# Interface edits in a minibinder against dCTP deaminase

The target is dCTP deaminase from Acidianus ambivalens, an enzyme of nucleotide metabolism. The site considered here spans strands, loops and a helical stretch, with charged, polar and hydrophobic side chains.

Target sequence, possibly a single domain: MILGDRDLKYYLEKGWIVISPLTQDTIRENGVDLRVGGEIARFKKTDEIYEDGKDPRSFYEIEKGDEFIIYPNEHVLLVTEEYVKLPNDVMAFVNLRSSFARLGLFVPPTIVDAGFEGQLTIEVLGSAFPVKIKRGTRFLHLIFARTLTPVENPYHGKYQGQQGVTLPKFKFR

Starting minibinder, 63 residues: QDYPDESFRELYRELMEAYRRAKARADDDDDDDEADALKNAMYELAHANGEDPEEAFDYFASQ

Modelled complex:
């Protein structure tokens, strides 16, 4: 079942779905728009070899700000302004808004698992030309689907409760 | 050609109906974010179900 605007308003009122901050422009007929947050992670150009299972922090530069330029052919991580909480029976499809996709930005297909809680960290591939994006700009559209039954193992992985741009996490082996 | 998984068919039909409504509101507006997002969701659903996304879209669009 796809959650329309009336379903979303009800789920938000009940606290079953949380989207914070929530603005009058957040809810659309068939989903919600999420906004660019205040952080970007860029990949460092380096000759250093990443080794499997190591902490990757040294390979990234994290910037905080109110606007960012995504340079040609650059791969970056953006974070949503909104913190999201999904119940165990709701998942979401994540999409880049058409305006940005037609500027040549690309977001790989991804979903938000049922039971997820946190800000979304989104991979964005840059266009053929520099694109400036401002904090607070609506850049994602999420479509919410209810599962027929609650998932047996709701999301409780390593990114649960994440805030800010979240770099990859690896468990010690 | 048929899609025997009932859960897949039900969700796909809901996405297609939402897509048709979004397209009707947009008319000639190529910037309709919801219609594009609904089509992408149908493609992801088909792929996750082991189906060809374009074949599934064409099949359900013709229903």
């Amino acid at each position: 079942m796809i959650l329309g605007d009336r379903d979303l308003k009800y789920y938000l009122e009940k606290g079953w779905i949380v989207i914070s901050p929530l603005t009058q422009d957040t809810i659309r007929e068939n989903g919600v728009d999420l906004r660019v947050g205040g952080e970007i992670a860029r990949f460092k150009k380096t000759d250093e070899i990443y080794e499997d299972g190591k902490d990757p922090r040294s390979f990234y530069e994290i910037e905080k700000g109110d606007e960012f330029i995504i340079y040609p052919n650059e791969h970056v991580l953006l974070v949503t302004e909104e913190y999201v909480k999904l119940p165990n029976d709701v998942m979401a499809f994540v999409n880049l808004r058409s305006s940005f996709a037609r500027l040549g930005l690309f977001v790989p297909p991804t979903i938000v698992d049922a039971g997820f809680e946190g800000q979304l960290t989104i991979e964005v591939l840059g266009s053929a030309f520099p694109v400036k994006i401002k904090r607070g700009t609506r850049f994602l559209h999420l479509i919410f689907a209810r599962t027929l039954t609650p998932v047996e193992n709701p999301y409780h992985g390593k990114y649960q409760g994440q805030q800010g741009v979240t770099l990859p996490k690896f468990k010690f082996r | 050609q048929d899609y025997p998984d009932e859960s897949f068919r039900e969700l796909y039909r809901e996405l297609m109906e939402a897509y048709r409504r979004a397209k009707a509101r947009a008319d000639d507006d190529d910037d309709d974010d919801e219609a594009d997002a609904l089509k992408n969701a149908m493609y992801e659903l088909a792929h996750a179900n082991g189906e060809d996304p374009e074949e599934a879209f064409d099949y359900f669009a013709s229903q």

All structures and binding outcomes here are computed, not measured. Each design edits the incumbent, the best binder so far, and is compared with it.

## Helix 2 and the loop before it

The Asp30→Gln + Ala37→Gln + Glu44→Ala variant, modelled with the target, is seemingly a weaker binder and is dropped. It removes acids from the loop and helix 2 and enlarges a small helical residue. Neither it nor the start docks convincingly, so contacts cannot explain the loss.

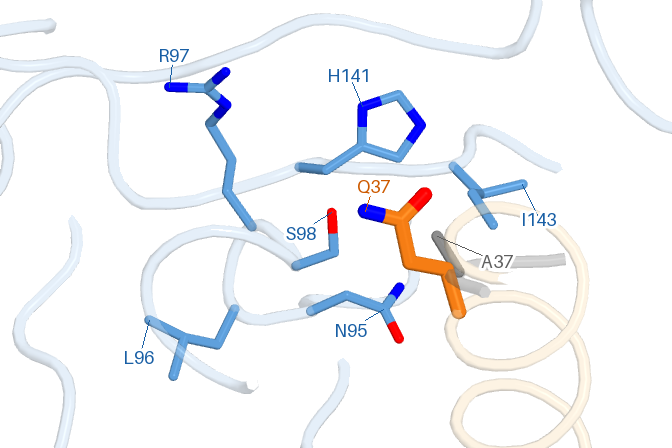
Ala37→Gln, with the old side chain gray, the new one orange, and target residues including Asn95 and His141 blue. These views use one predicted model apiece and draw its polar contacts as dashes; only those that persist from model to model count as bonds in the text.

For Asp32→Leu, the predicted outcome is essentially unchanged affinity. Trading this helix 2 acid for a hydrophobic side chain leaves the binder's placement unresolved, and the start remains the incumbent.

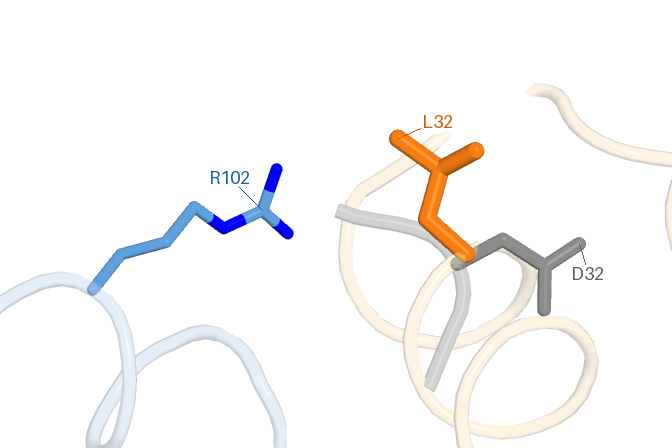
Asp32→Leu beside target Arg102.

With Tyr12→Met + Asp33→Asn + Ala48→Met, the binder is expected to bind more strongly, and it becomes the incumbent. A defined interface emerges. In helix 2, binder Asn33 lies against target Arg97 and hydrogen-bonds to the backbone of target Ser98, while binder Met48 makes hydrophobic contact with target Ile111. Binder Met12, in helix 1, has no consistent partner. This design alone cannot apportion the gain.

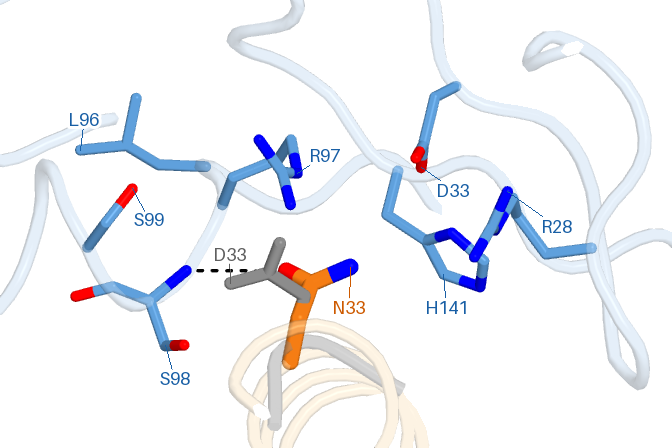
Binder Asp33→Asn among target Asp33, Arg97 and Ser98.

In this model, Leu11→Ile + Ala18→Leu + Asn33→Ser appears to worsen binding, so the incumbent stays. In helix 1, binder Ile11 preserves contact with target Ile2, which binder Leu18 also reaches. Binder Ser33 adds hydrogen bonding to target Ser98. However, salt bridges from binder Arg25 to target Glu29 and from binder Asp30 to target Arg28 disappear, perhaps outweighing those additions.

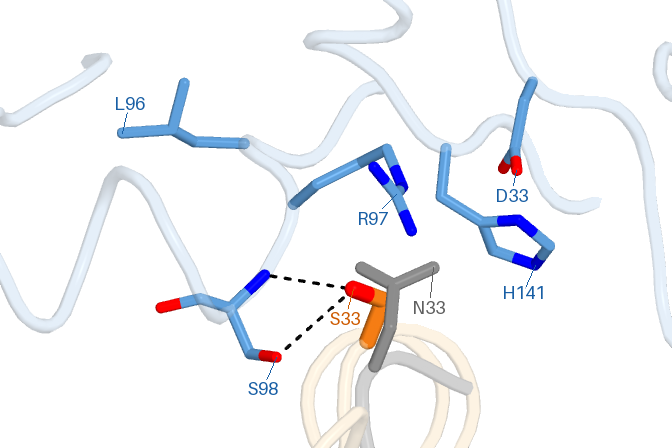
Asn33→Ser beside target Arg97 and Ser98.

The modelled Asn33→Asp reversion is probably a weaker binder and is not kept. The acid forms salt bridges with target Arg28 and Arg97 but sits near the negative charge of target Asp33, and binder Asp30 loses its bridges to target Arg28 and Arg138. A neutral amide may suit this mixed-charge patch best.

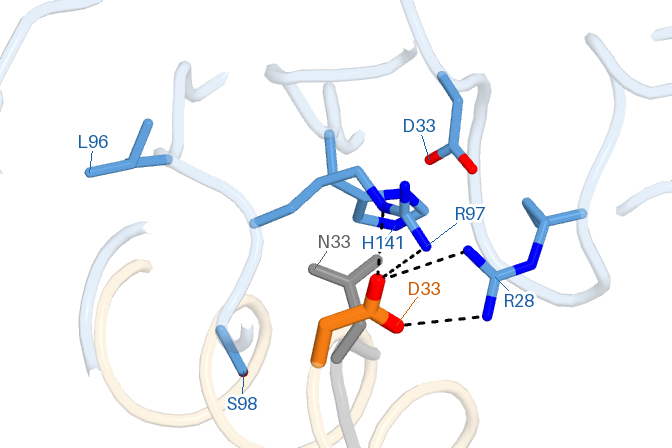
Binder Asn33→Asp among target Arg28, Asp33 and Arg97.

For Arg21→His + Asp30→Ala + Asn33→Trp + Glu34→His, the prediction is a large loss of affinity, and the design is discarded. In the incumbent, binder Asp30 pairs with target arginines, and binder Glu34 hydrogen-bonds to the backbone of target Glu29 and Asn30. Removing these carboxylates or inserting a bulky indole could explain why the binder no longer docks reliably.

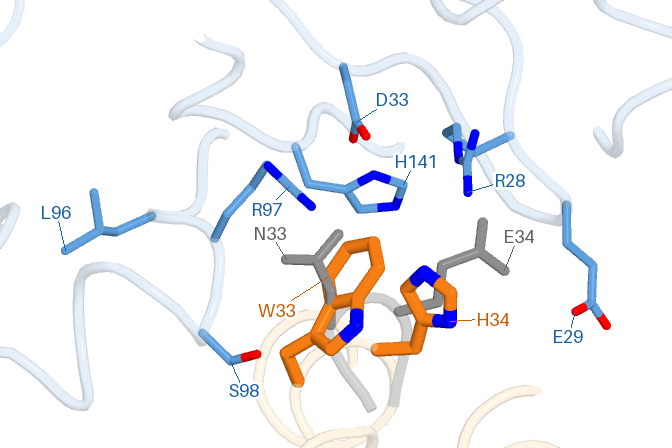
Glu34→His + Asn33→Trp near target Glu29, Arg97 and His141.

If edited by Asp30→Gln + Asp32→Gln + Glu34→Tyr, the binder is predicted to bind far less strongly, and the incumbent stands. The same acids are removed, along with binder Asp32, the salt-bridge partner of target Arg102. Placement becomes uncertain even with binder Asn33 intact, suggesting that the acidic cluster matters on this arginine-rich surface.

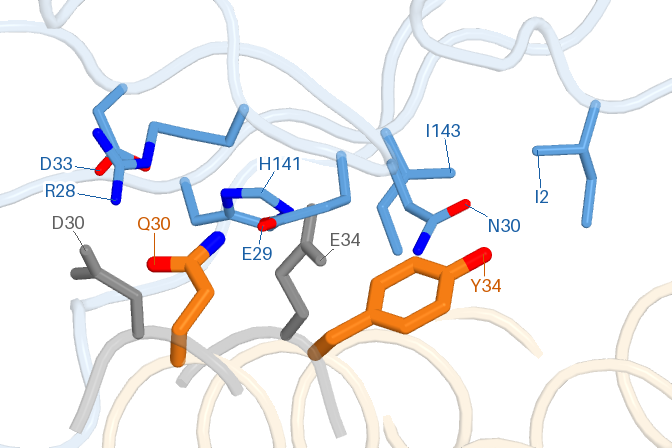
Glu34→Tyr + Asp30→Gln near target Arg28, Glu29 and Asn30.

## Helix 2 across the target's strands

In the model, Glu6→Pro + Asp30→Gly + Asn40→Gly + Glu44→Gln leaves binding about the same and is not adopted. Binder Gln44 keeps contact with target Phe93, reaches target Pro109 and hydrogen-bonds to the backbone of target Val94. The glycines give up the salt bridges of binder Asp30 and the hydrogen bond from binder Asn40 to target Asn95, while binder position 6 remains unengaged. Gains and losses may cancel, but binder Asp30 seems dispensable here.

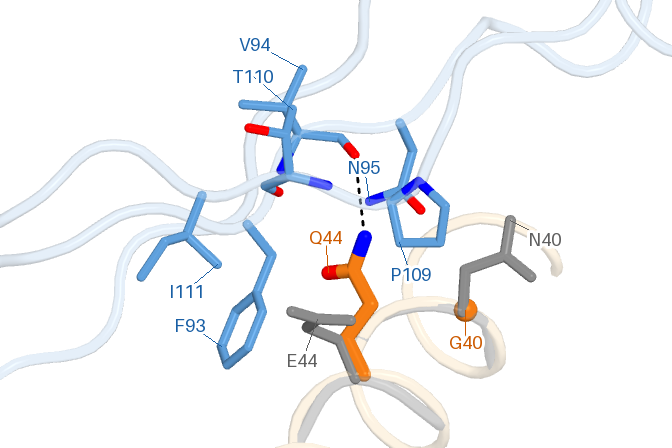
Glu44→Gln + Asn40→Gly near target Phe93, Val94 and Asn95.

Modelled in the complex, the Ala41→Phe variant probably binds more weakly, so alanine stays. The ring retains contact with target Phe93 and adds target Ile143, but binder Leu45 loses its hold on target Phe93. Extra bulk here may disturb neighbouring packing.

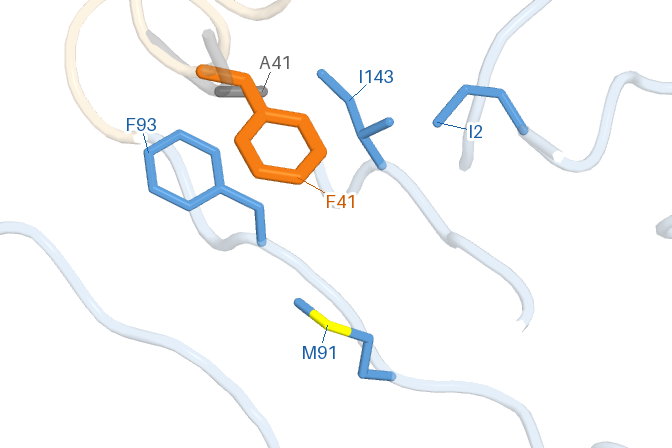
Ala41→Phe beside target Phe93 and Ile143.

For Asn33→Glu + Glu34→Asp + Ala41→Leu, a loss of affinity is predicted, and the edits are dropped. No dependable complex forms in the model. Possible causes are added negative charge near target Asp33, an acid too short to reach the backbone of target Glu29 and Asn30, and crowding at target Phe93.

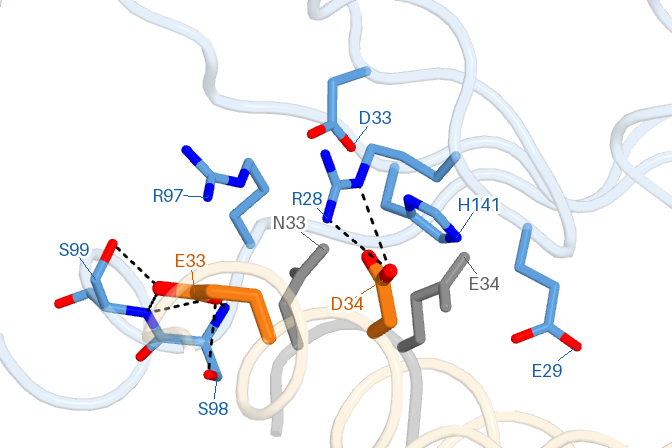
Glu34→Asp + Asn33→Glu near target Glu29, Asp33 and Arg97.

## Both helices and the target's loops

With Glu14→Tyr alone, the binder is expected to bind far less strongly, so glutamate is retained. Binder Glu14, in helix 1, rests against target Met1 and hydrogen-bonds to the backbone of target Ile2. With tyrosine the binder has no settled position, suggesting that a bulky phenol cannot replace the carboxylate at the target's N-terminus.

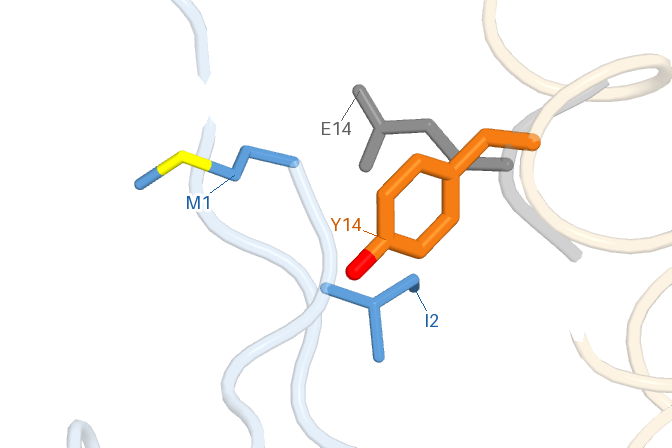
Glu14→Tyr beside target Met1 and Ile2.

In this model, Leu11→Gln + Asn33→Gln + Glu34→Trp + Leu38→Phe leaves the binder far worse at binding, and the incumbent holds. Before editing, binder Leu11 touches target Ile2, and binder Leu38 meets target Asn30 and Ile143. One becomes polar, the other grows, and the carboxylate of binder Glu34 is lost. Without a trustworthy docked structure, these effects cannot be separated.

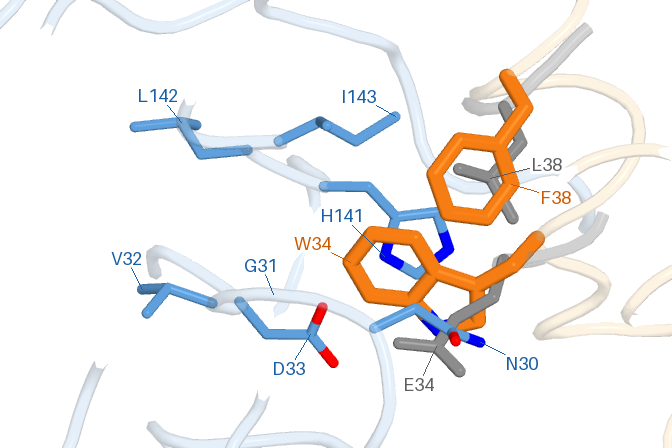
Glu34→Trp + Leu38→Phe near target Asn30, His141 and Ile143.

The modelled Ser7→Glu + Asn40→Gly + Glu44→Gln + Asp52→Asn variant is seemingly a stronger binder and becomes the incumbent. In helix 1, binder Glu7 reaches target Leu148, where serine had no lasting contact. Binder Gln44 adds packing against target Pro109 and a hydrogen bond to the backbone of target Thr110. Binder Gly40 only grazes target Asn95, and binder Asn52, in a loop, remains unengaged. The edits at 40 and 44 also occur in an earlier neutral design, so their companions seem to matter.

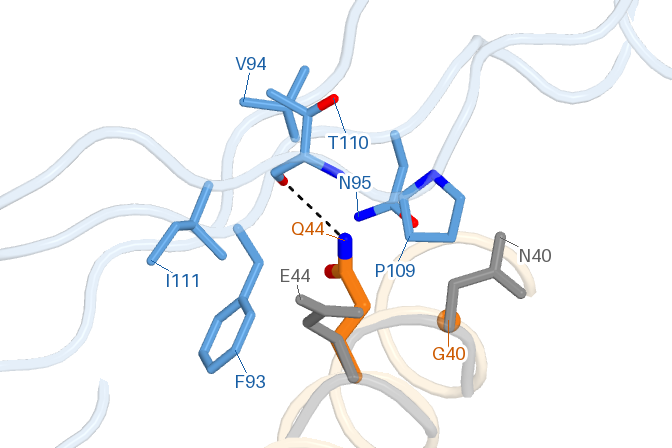
Glu44→Gln + Asn40→Gly near target Asn95, Pro109 and Thr110.

For Arg25→Ala + Glu34→His + Gln44→Phe + Leu45→Ile, the predicted outcome is a large loss of affinity, and nothing is kept. The edits remove side chains that form a salt bridge to target Glu29 and hydrogen bonds to the target backbone, and they reshape the surface facing target Phe93. Docking becomes uncertain, as in every design that replaces binder Glu34.

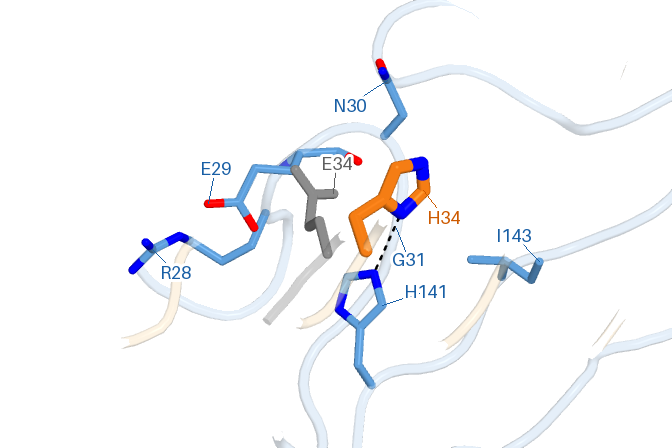
Glu34→His near target Glu29, Asn30 and His141.

If edited by Ala18→Leu, the binder is predicted to bind slightly more strongly, and the edit is carried forward. Alanine only brushes target Asn30, whereas leucine extends from helix 1 onto target Ile2 and Asn30, plausibly filling spare space. Binder Glu34 regains a hydrogen bond to target Asn30, although binder Gln44 loses its bond to target Thr110. The earlier loss involving this leucine may therefore reflect its companion edits or the different background.

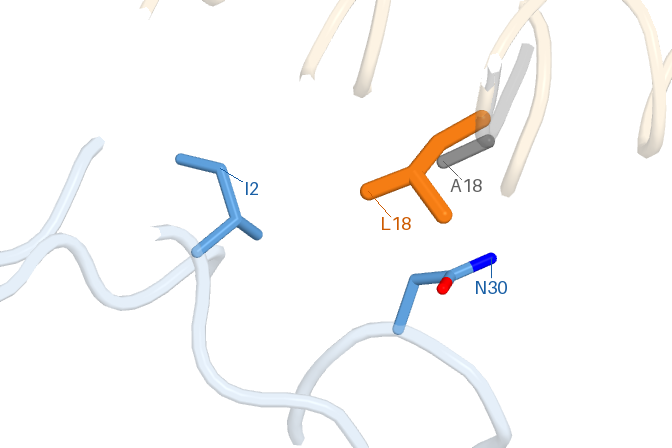
Ala18→Leu beside target Ile2 and Asn30.

In the model, Pro4→Ser + His47→Arg + Asn49→Tyr appears to leave binding no better or worse, and the incumbent stays. Binder Tyr49, at a previously unengaged helix 2 position, lies along target Leu167 to Phe170. Binder Arg47 skims target Pro109, and binder Ser4 finds no stable partner. Lost contacts from binder Glu7 to target Leu148 and from binder Glu34 to the backbone of target Glu29 may offset the new packing.

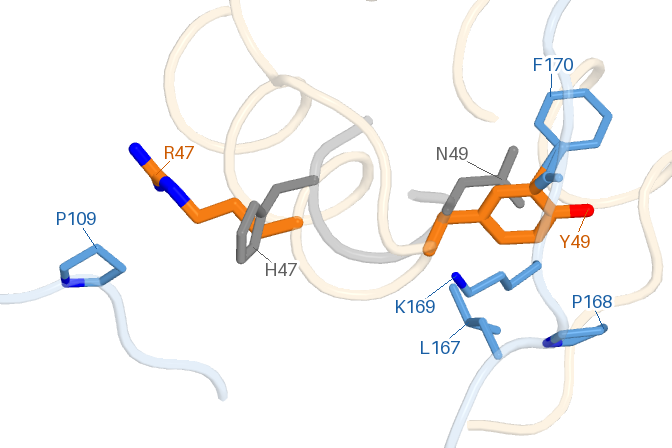
Asn49→Tyr + His47→Arg near target Pro109 and Leu167 to Phe170.

## The whole interface

The best design carries Ser7→Glu + Tyr12→Met + Ala18→Leu + Asp33→Asn + Asn40→Gly + Glu44→Gln + Ala48→Met + Asp52→Asn. It is predicted to bind far better than the start, with moderate confidence in its interface.

Its sequence: QDYPDEEFRELMRELMELYRRAKARADDDDDDNEADALKGAMYQLAHMNGENPEEAFDYFASQ

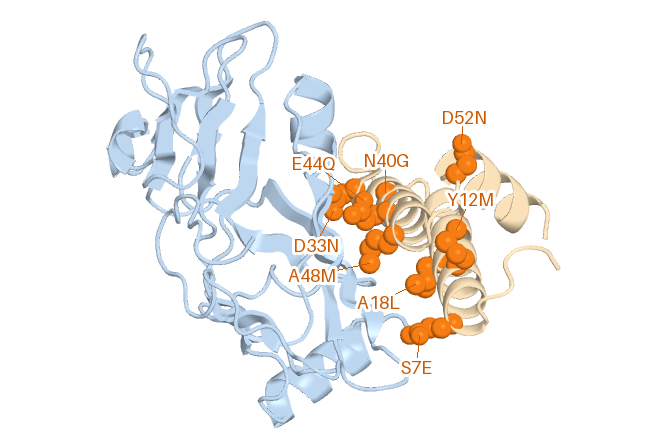
The final complex, with the target pale blue, the binder pale orange and side chains that differ from the start as orange spheres.

The predictions favor a binder that engages this target with both helices. On helix 1, they favor Glu14 for hydrogen bonding to the target's N-terminal backbone, with leucines at 11, 15 and 18 covering target Met1 and Ile2. On helix 2, they favor neutral Asn33 and full-length Glu34, although the latter is never edited alone, with acids at 32 and 36 facing target Arg102. Further along, binder Ala41, Gln44, Leu45 and Met48 cover the hydrophobic patch at target Phe93 and Ile111.

The predictions argue against aromatic replacements for binder Glu14 or Glu34 and, more tentatively, against an acid at binder position 33 or bulk at 41. Added contacts alone do not reliably improve predicted binding when existing ones are lost.